# Substitutions in a nanobody directed at a DUF2007 domain

The surface covered by this nanobody consists of an exposed β-strand edge, a neighbouring helix and adjoining loops. It belongs to a DUF2007 domain-containing protein from Streptosporangiales, and the binder is a 114-residue VHH. All structures and binding outcomes described here come from computation, not experiment.

Target sequence: MDAIMMLGWLLEHDVNALIRVDAERGGIRPWTFHASGGPQDDRWTVRADAYSAEECLQQVRKALRAHGLDLPEQGS

Starting binder sequence: QVQLQESGGGLVQAGGSLRLSCAASGSSISRIPVGWYRQAPGKQREFVAISGDGFISYAGSVKGRFTISRDNAKNTVYLQMNSLEPEDTAVYYCNVDTPKGEYWGQGTQVTVSA

In silico complex, binder last:
Amino acid sequence: MDAIMMLGWLLEHDVNALIRVDAERGGIRPWTFHASGGPQDDRWTVRADAYSAEECLQQVRKALRAHGLDLPEQGS
Amino acid sequence: QVQLQESGGGLVQAGGSLRLSCAASGSSISRIPVGWYRQAPGKQREFVAISGDGFISYAGSVKGRFTISRDNAKNTVYLQMNSLEPEDTAVYYCNVDTPKGEYWGQGTQVTVSA
Repeated sequence: MDAIMMLGWLLEHDVNALIRVDAERGGIRPWTFHASGGPQDDRWTVRADAYSAEECLQQVRKALRAHGLDLPEQGS
Repeated sequence: QVQLQESGGGLVQAGGSLRLSCAASGSSISRIPVGWYRQAPGKQREFVAISGDGFISYAGSVKGRFTISRDNAKNTVYLQMNSLEPEDTAVYYCNVDTPKGEYWGQGTQVTVSA
């Protein structure tokens, strides 16, 4: 699953999400994911920081499971 | 096997702060997710916060007030609870979920009075 597909899936599940790369953090986990979801008055949050896009996706998958969200598997 | 011991609970006035500790023994928790959950009398246990390797998540009811952190040298995870409300009253449990099994502490009571 690539990042664009992941963001689209999250949108369909009413999750606000952002993936960002910050070049100034190149040696300190430059890939950042933020998300929020759930009831409008009580939104949960997730933050993940990773060294690579692949690691970021794995961290995101684990973090979202805490909220009952299982990202689809795609070969890669 | 992992053994978990929570501590730091007690009685506090609304608006106050407490820091809970979850000390692990038997195995390192430095690279595995450690979560905090709570259960009030007559209610189901609910998720509070989780810290994994590179990620953190909070339940909506505690975001902005609670902060989860780790001290790997002490094999311990903390939950800093600020701006406590009576609705935060519960037994707080820490949890690890490993490939070999799920492990829970005994719990620590937090009571927030008006």

Residues are numbered sequentially along each chain, without an antibody numbering scheme. Each design is made from, and compared with, the parent sequence, meaning the best design up to that point.

## The CDR2 strand

In the starting model, CDR2 runs along the target strand, with binder G54, I56 and Y58 making backbone hydrogen bonds to target D49, R47 and T45, respectively. Binder F55 and framework residue F47 rest against the target helix, while binder D53 forms a salt bridge with target R29.

The first design, G54N, adds a polar amide to the binder glycine that pairs with target D49. The predicted affinity conferred by G54N trails that of the parent sequence. The variant cannot be placed reliably on the target, so its contacts are unknown. One possibility is that the amide gives up water without finding suitable hydrogen-bond partners.

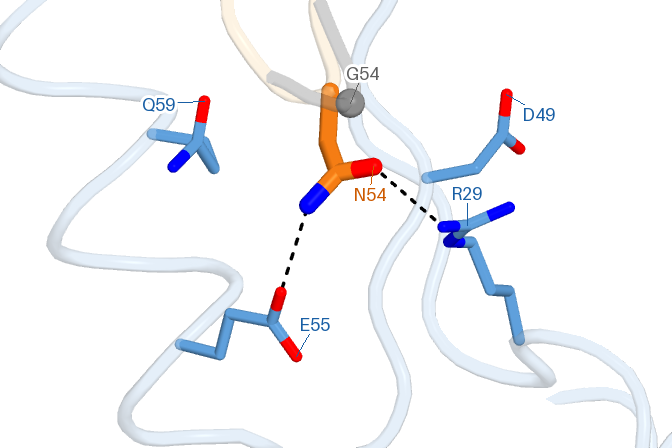
G54N near target R29, D49, E55 and Q59, with the old side chain in gray, the new one in orange and target residues in blue. Here and below, any dashes link polar atoms that lie close in one sampled model; some don't hold up in repeat predictions, and the text doesn't count them.

The next design combines I50L, at a binder residue that grazes target A66, with G54Y at the glycine opposite target D49. Their predicted effect is to reduce target engagement. No dependable pose emerges. A rigid aromatic ring may fit poorly at position 54, but the two substitutions cannot be separated.

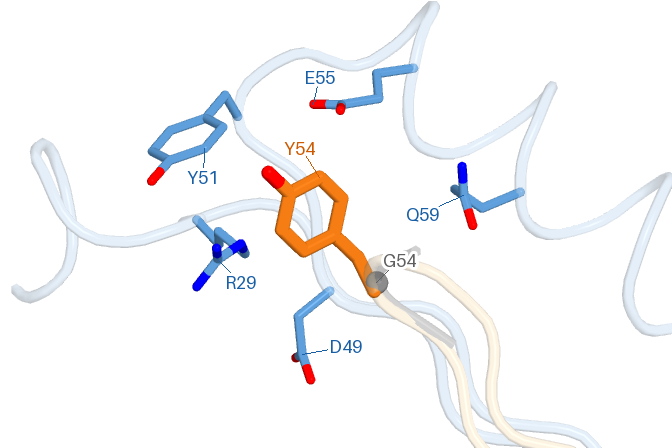
G54Y beside target R29, D49, Y51, E55 and Q59.

I50L is then paired with S57R. Binder S57 lies against target V46 and hydrogen-bonds to target H67 and the T45 backbone. In this binder, the pair is predicted to reduce binding sharply. The bound arrangement is uncertain. Arginine may be too long for the space serine occupies between strand and helix, although I50L could also contribute.

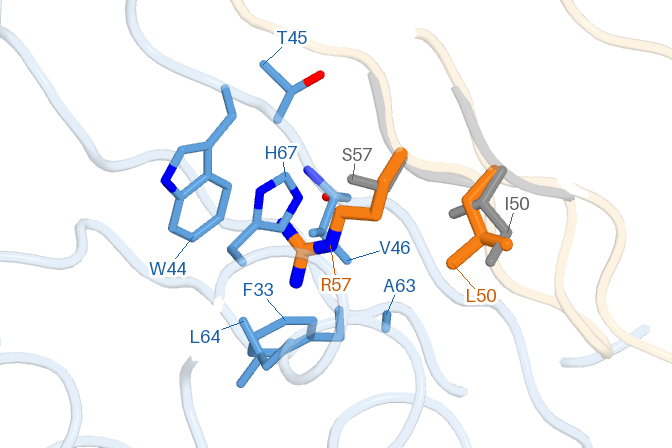
S57R and I50L laid onto the parent pose, with target residues including W44, T45, V46, A63 and H67.

Y58L replaces the binder tyrosine whose backbone pairs with target T45. The computed consequence is weakened binding, and the model no longer settles on a pose. Leucine retains the same backbone groups, so the contacts do not explain the loss; tyrosine may help hold the strand in shape.

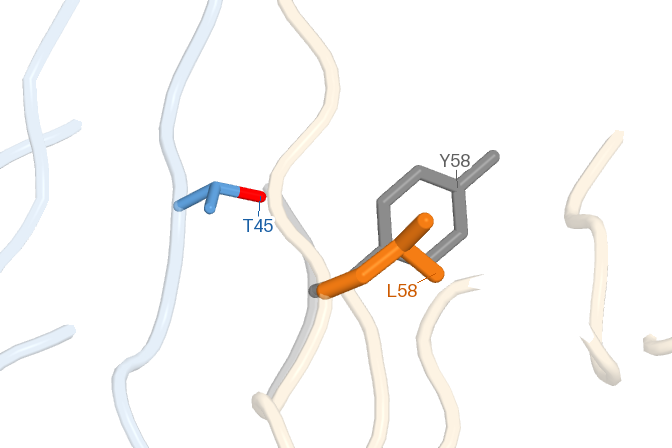
Y58L opposite target T45.

Another design joins Y58L to F55H, changing the binder ring that lies against target A48, Q59, K62 and A63. This variant looks like a worse binder than the parent sequence in the prediction. Its placement is unresolved. Histidine is more polar than phenylalanine and may suit the patch less well, but Y58L alone is already unfavorable.

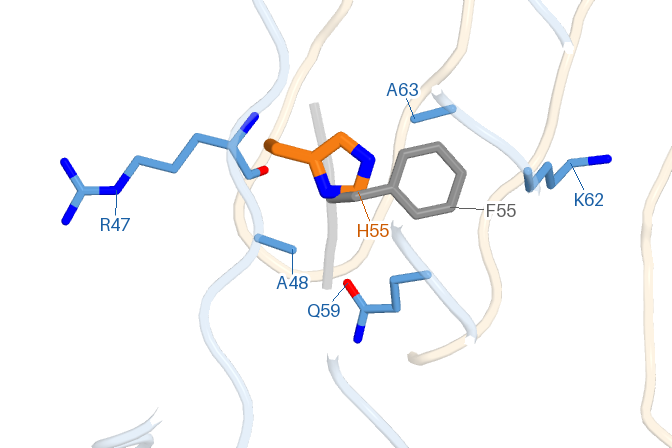
F55H among target R47, A48, Q59, K62 and A63.

## CDR1, CDR3 and the far end of CDR2

I32A shortens a binder CDR1 residue that has no persistent contact with the target. The predicted affinity conferred by I32A exceeds that of the parent sequence, and the substitution is carried forward. Alanine makes no lasting contact either, so any benefit is presumably indirect, perhaps through loop conformation.

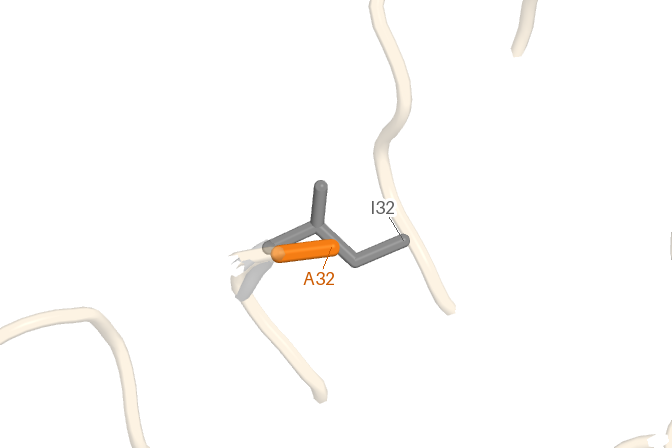
I32A, with no target residue close enough to be drawn.

The following design combines A59L, at a binder CDR2 residue that just brushes target W44, with P99G, at a CDR3 residue without stable target contact. Their predicted effect is improved engagement, and both join the parent sequence. Binder L59 now rests against target D42, while G99 remains unengaged. The backbone of binder G60 gains hydrogen bonds to target D42 and R43, and binder K63 loses its bond to the R43 backbone. Binder E46 also approaches the like-charged target D42. Leucine may seat this end of CDR2 against the target loop, though a contribution from P99G cannot be excluded.

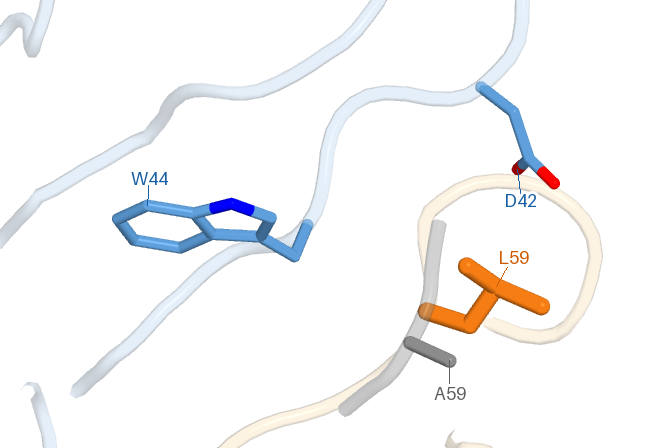
A59L beside target D42 and W44.

## Side chains along the paired strands

G54Q places a glutamine at the binder glycine paired with target D49. In this binder, G54Q is expected to reduce binding severely. No reliable complex is obtained. Together with G54N, this suggests that the site accommodates an amide poorly at either length.

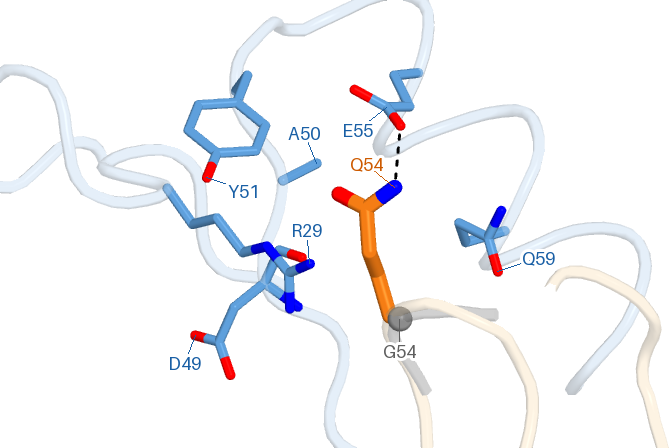
G54Q surrounded by target R29, D49, A50, Y51, E55 and Q59.

S57T and Y58R alter adjacent binder residues: the serine touching target T45, V46 and H67, and the tyrosine paired with target T45. The modelled consequence is greatly weakened binding, with no well-defined pose. Threonine keeps a hydroxyl but adds a methyl group that may crowd the site. Loss of the tyrosine could equally be responsible.

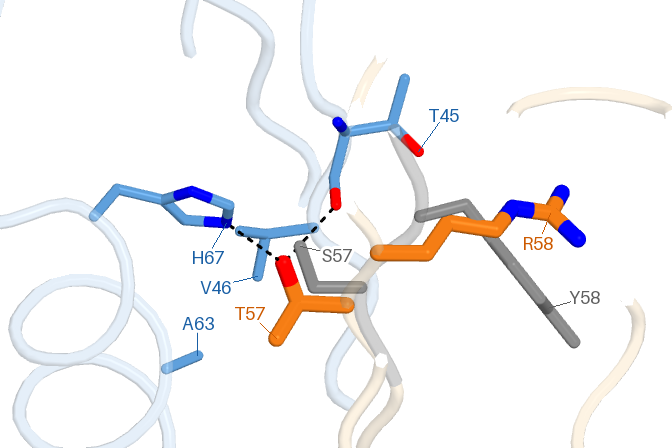
S57T and Y58R near target T45, V46, A63 and H67.

L59N exchanges the binder leucine lying against target D42 for a polar residue of similar size. The L59N variant looks, by prediction, like a far worse binder than the parent sequence. Asparagine only skims target W44, and binder G60 loses its bonds to target D42 and R43. Binder K63 recovers its bond to target R43, binder F47 gains contact with target A66, and binder E46 moves away from target D42, but these changes evidently do not compensate. Leucine's nonpolar bulk appears to support the neighbouring backbone bonds.

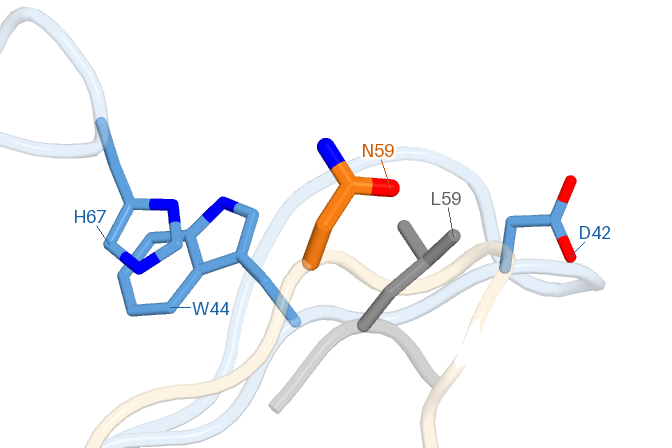
L59N with target D42, W44 and H67.

S57R next appears alone, replacing the binder serine that contacts target T45, V46 and H67. The predicted affinity conferred by S57R falls far below that of the parent sequence. The pose is again indeterminate. Arginine is thus sufficient for a large loss without I50L, whether through size or charge.

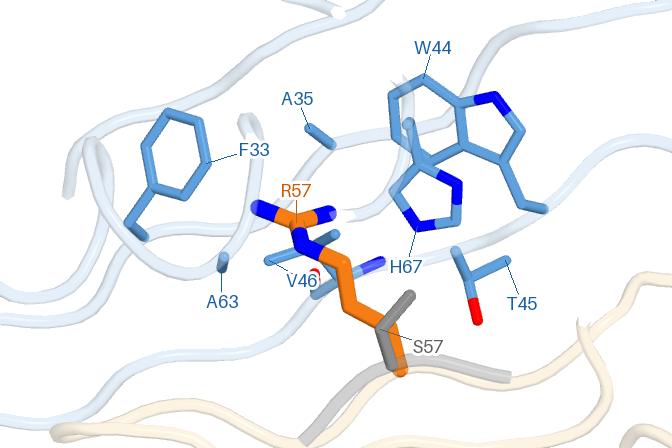
S57R laid onto the parent pose, with target residues including W44, T45, V46, A63 and H67.

S57L puts an uncharged, nonpolar side chain in place of the same serine, beside target V46 and H67. Its predicted effect is a steep reduction in engagement, and no trustworthy pose results. Since charged and nonpolar replacements fare similarly, excess volume is a plausible shared cause, although both also remove the hydroxyl.

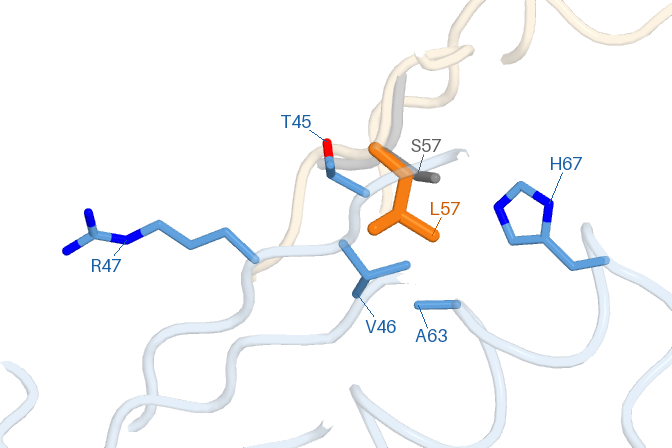
S57L laid onto the parent pose, among target T45, V46, R47, A63 and H67.

I56R and Y58D introduce charges at the binder residues whose backbones pair with target R47 and T45. In this binder, the combination is predicted to reduce binding greatly. The model finds no convincing placement. The new arginine could repel target R47, and aspartate generally favors β-strands less than tyrosine does, but neither effect is isolated.

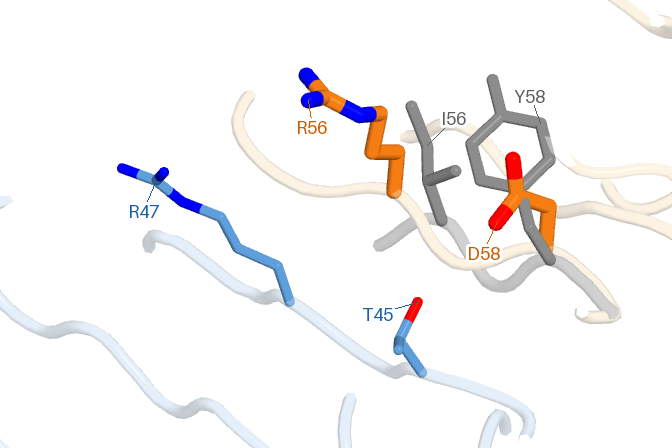
I56R and Y58D opposite target T45 and R47.

## Where the target strand meets the helix

G54L, at the binder glycine paired with target D49, is combined with G101T, at a CDR3 residue lacking sustained target contact. The computed consequence is strengthened binding, and both substitutions are retained. Binder L54 keeps the D49 pairing, nestles among target R29, A50, E55 and Q59, and hydrogen-bonds to Q59 through its backbone. Binder F47 gains contact with target W44, whereas T101 makes no lasting contact. Leucine may cover the hydrocarbon portions of this polar-looking site better than the amides or tyrosine could, although its contribution is not separated from that of G101T.

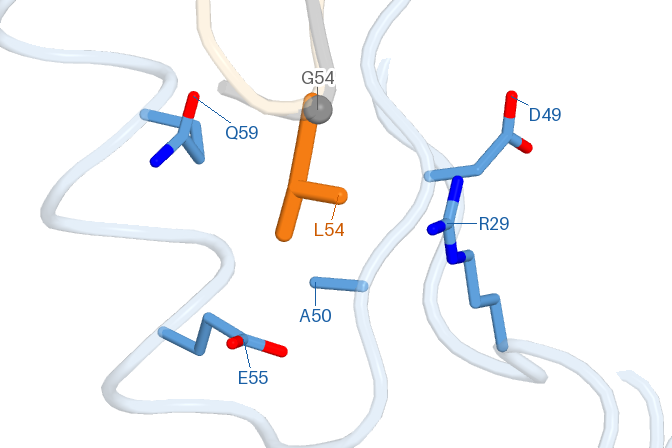
G54L among target R29, D49, A50, E55 and Q59.

The next design pairs R31E, at a binder CDR1 residue with no consistent target contact, with L54S, replacing the leucine that touches target R29, A50, E55 and Q59. In the model, this variant looks like a worse binder than the parent sequence. Binder S54 preserves the backbone bonds and adds hydrogen bonds to target Q59 and the D49 backbone, but no longer reaches R29, A50 or E55. Binder E31 stays unengaged. Nonpolar coverage may be worth more here than added hydrogen bonds, though the charge reversal could also matter.

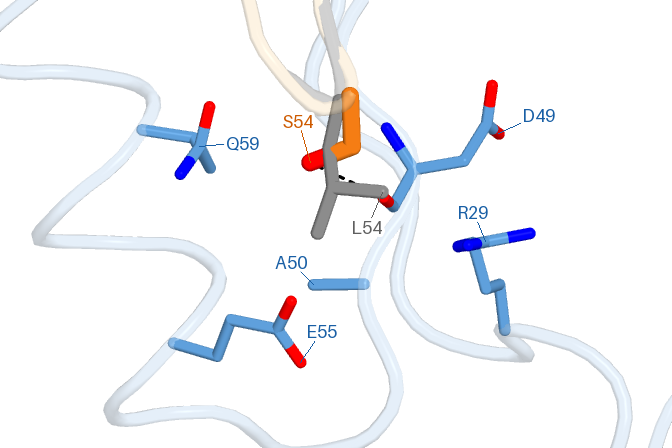
L54S near target R29, D49, A50, E55 and Q59.

S57G removes the binder side chain that sits against target V46 and bonds to target H67 and the T45 backbone. The predicted affinity conferred by S57G exceeds that of the parent sequence, and the glycine is carried forward. Binder G57 only grazes target T45 and V46, yet binder F55 now reaches V46. Contact with target A66 passes from binder I50 to F47, and binder Y37 gains a hydrogen bond to the A66 backbone. Removing the side chain probably lets the surrounding surfaces settle together, consistent with the losses in every design carrying a larger residue here.

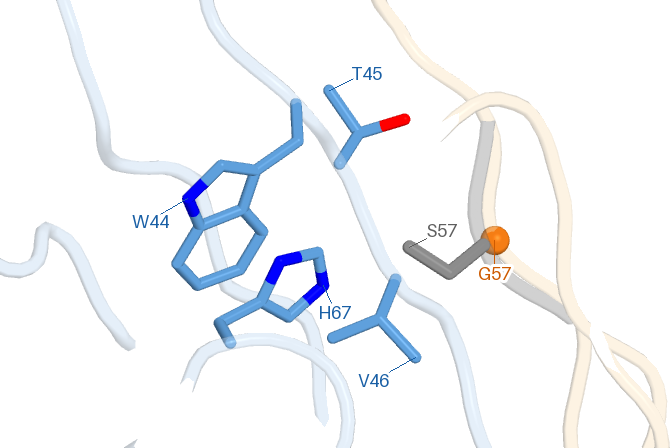
S57G beside target W44, T45, V46 and H67.

## Contacts on the helix and flanking loops

L54I changes the branching of the binder leucine set against target R29, A50, E55 and Q59, while D97Y replaces a CDR3 aspartate that forms a salt bridge with target R65. Their predicted effect is a large drop in engagement. Binder I54 keeps the D49 pairing and gains side-chain contact with target A48 and D49, but loses contact with R29 and the backbone bond to Q59. Binder Y97 leans on target R65 without complementing its charge. Either the altered shape or the missing salt bridge could account for the drop.

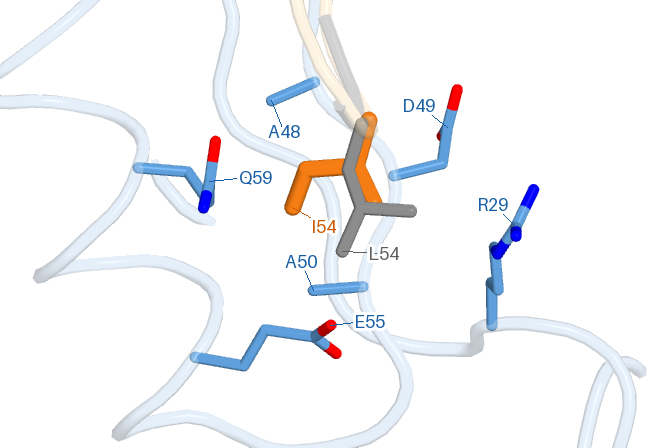
L54I among target R29, A48, D49, A50, E55 and Q59.

F55M substitutes a flexible chain for the binder ring spanning target V46, A48, Q59, K62 and A63. In this binder, F55M is predicted to reduce binding substantially. Methionine still touches target A48, K62 and A63 but not V46 or Q59, and binder F47 loses contact with target A66. The broad, nonpolar phenyl ring seems to bridge strand and helix in a way that methionine, and perhaps the smaller histidine, cannot.

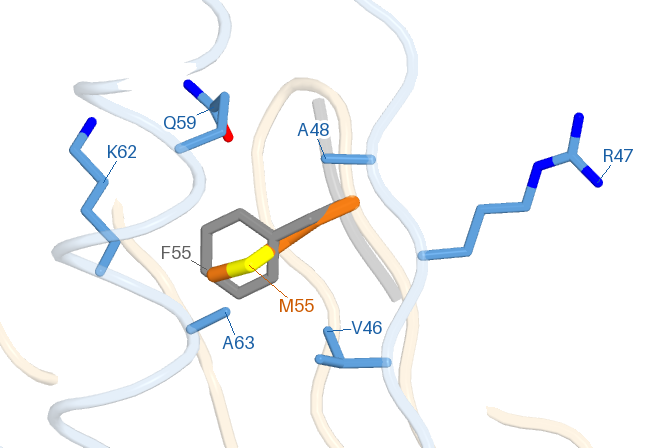
F55M with target V46, R47, A48, Q59, K62 and A63.

L59M replaces the binder leucine at target D42 with an unbranched nonpolar residue. The expected consequence is weakened binding. Methionine makes only glancing contact with target D42, R43 and W44, and binder Y37 loses its bond to the target A66 backbone. Taken with L59N, this suggests that leucine's shape matters as well as its hydrophobicity.

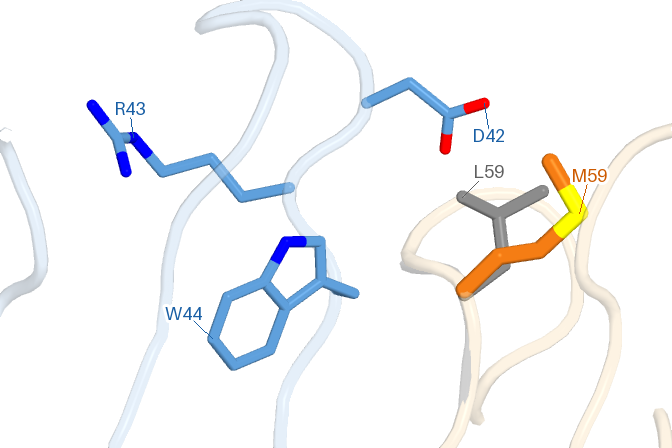
L59M beside target D42, R43 and W44.

## What the target surface favors

The best design overall carries I32A, G54L, S57G, A59L, P99G and G101T. It is predicted to bind far better than the starting nanobody, and its interface is modelled with confidence.

Final binder sequence: QVQLQESGGGLVQAGGSLRLSCAASGSSISRAPVGWYRQAPGKQREFVAISGDLFIGYLGSVKGRFTISRDNAKNTVYLQMNSLEPEDTAVYYCNVDTGKTEYWGQGTQVTVSA

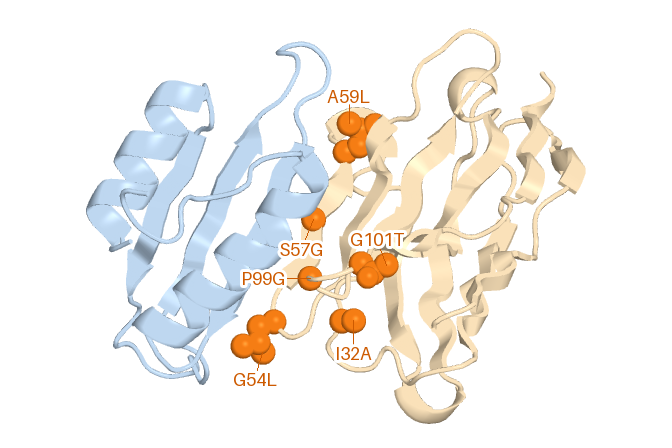
The final complex, with the target in pale blue, the binder in pale orange and side chains that differ from the start as orange spheres.

The predictions favor a binder that pairs its backbone with the target's exposed strand, through positions 54, 56 and 58, and continues onto the target D42–R43 loop through G60 and S61. Among the residues examined, they favor leucine at binder position 54, phenylalanine at 55 to span strand and helix, glycine at 57 to allow close approach, and leucine at 59 against target D42. Binder I56 and Y58 are best retained, although the evidence for I56 comes only from a paired substitution. Outside CDR2, binder Y37 and F47 engage the helix end around target A66, and D97 supplies a negative charge opposite target R65. The substitutions at binder positions 32, 99 and 101 have no direct contacts to explain a benefit.

The predictions argue against amides at binder position 54, added bulk at 57, removal of the aromatic rings at 55 and 58, and polar or unbranched replacements for L59. On this surface, well-fitted side chains that support backbone pairing appear to count for more than additional side-chain hydrogen bonds.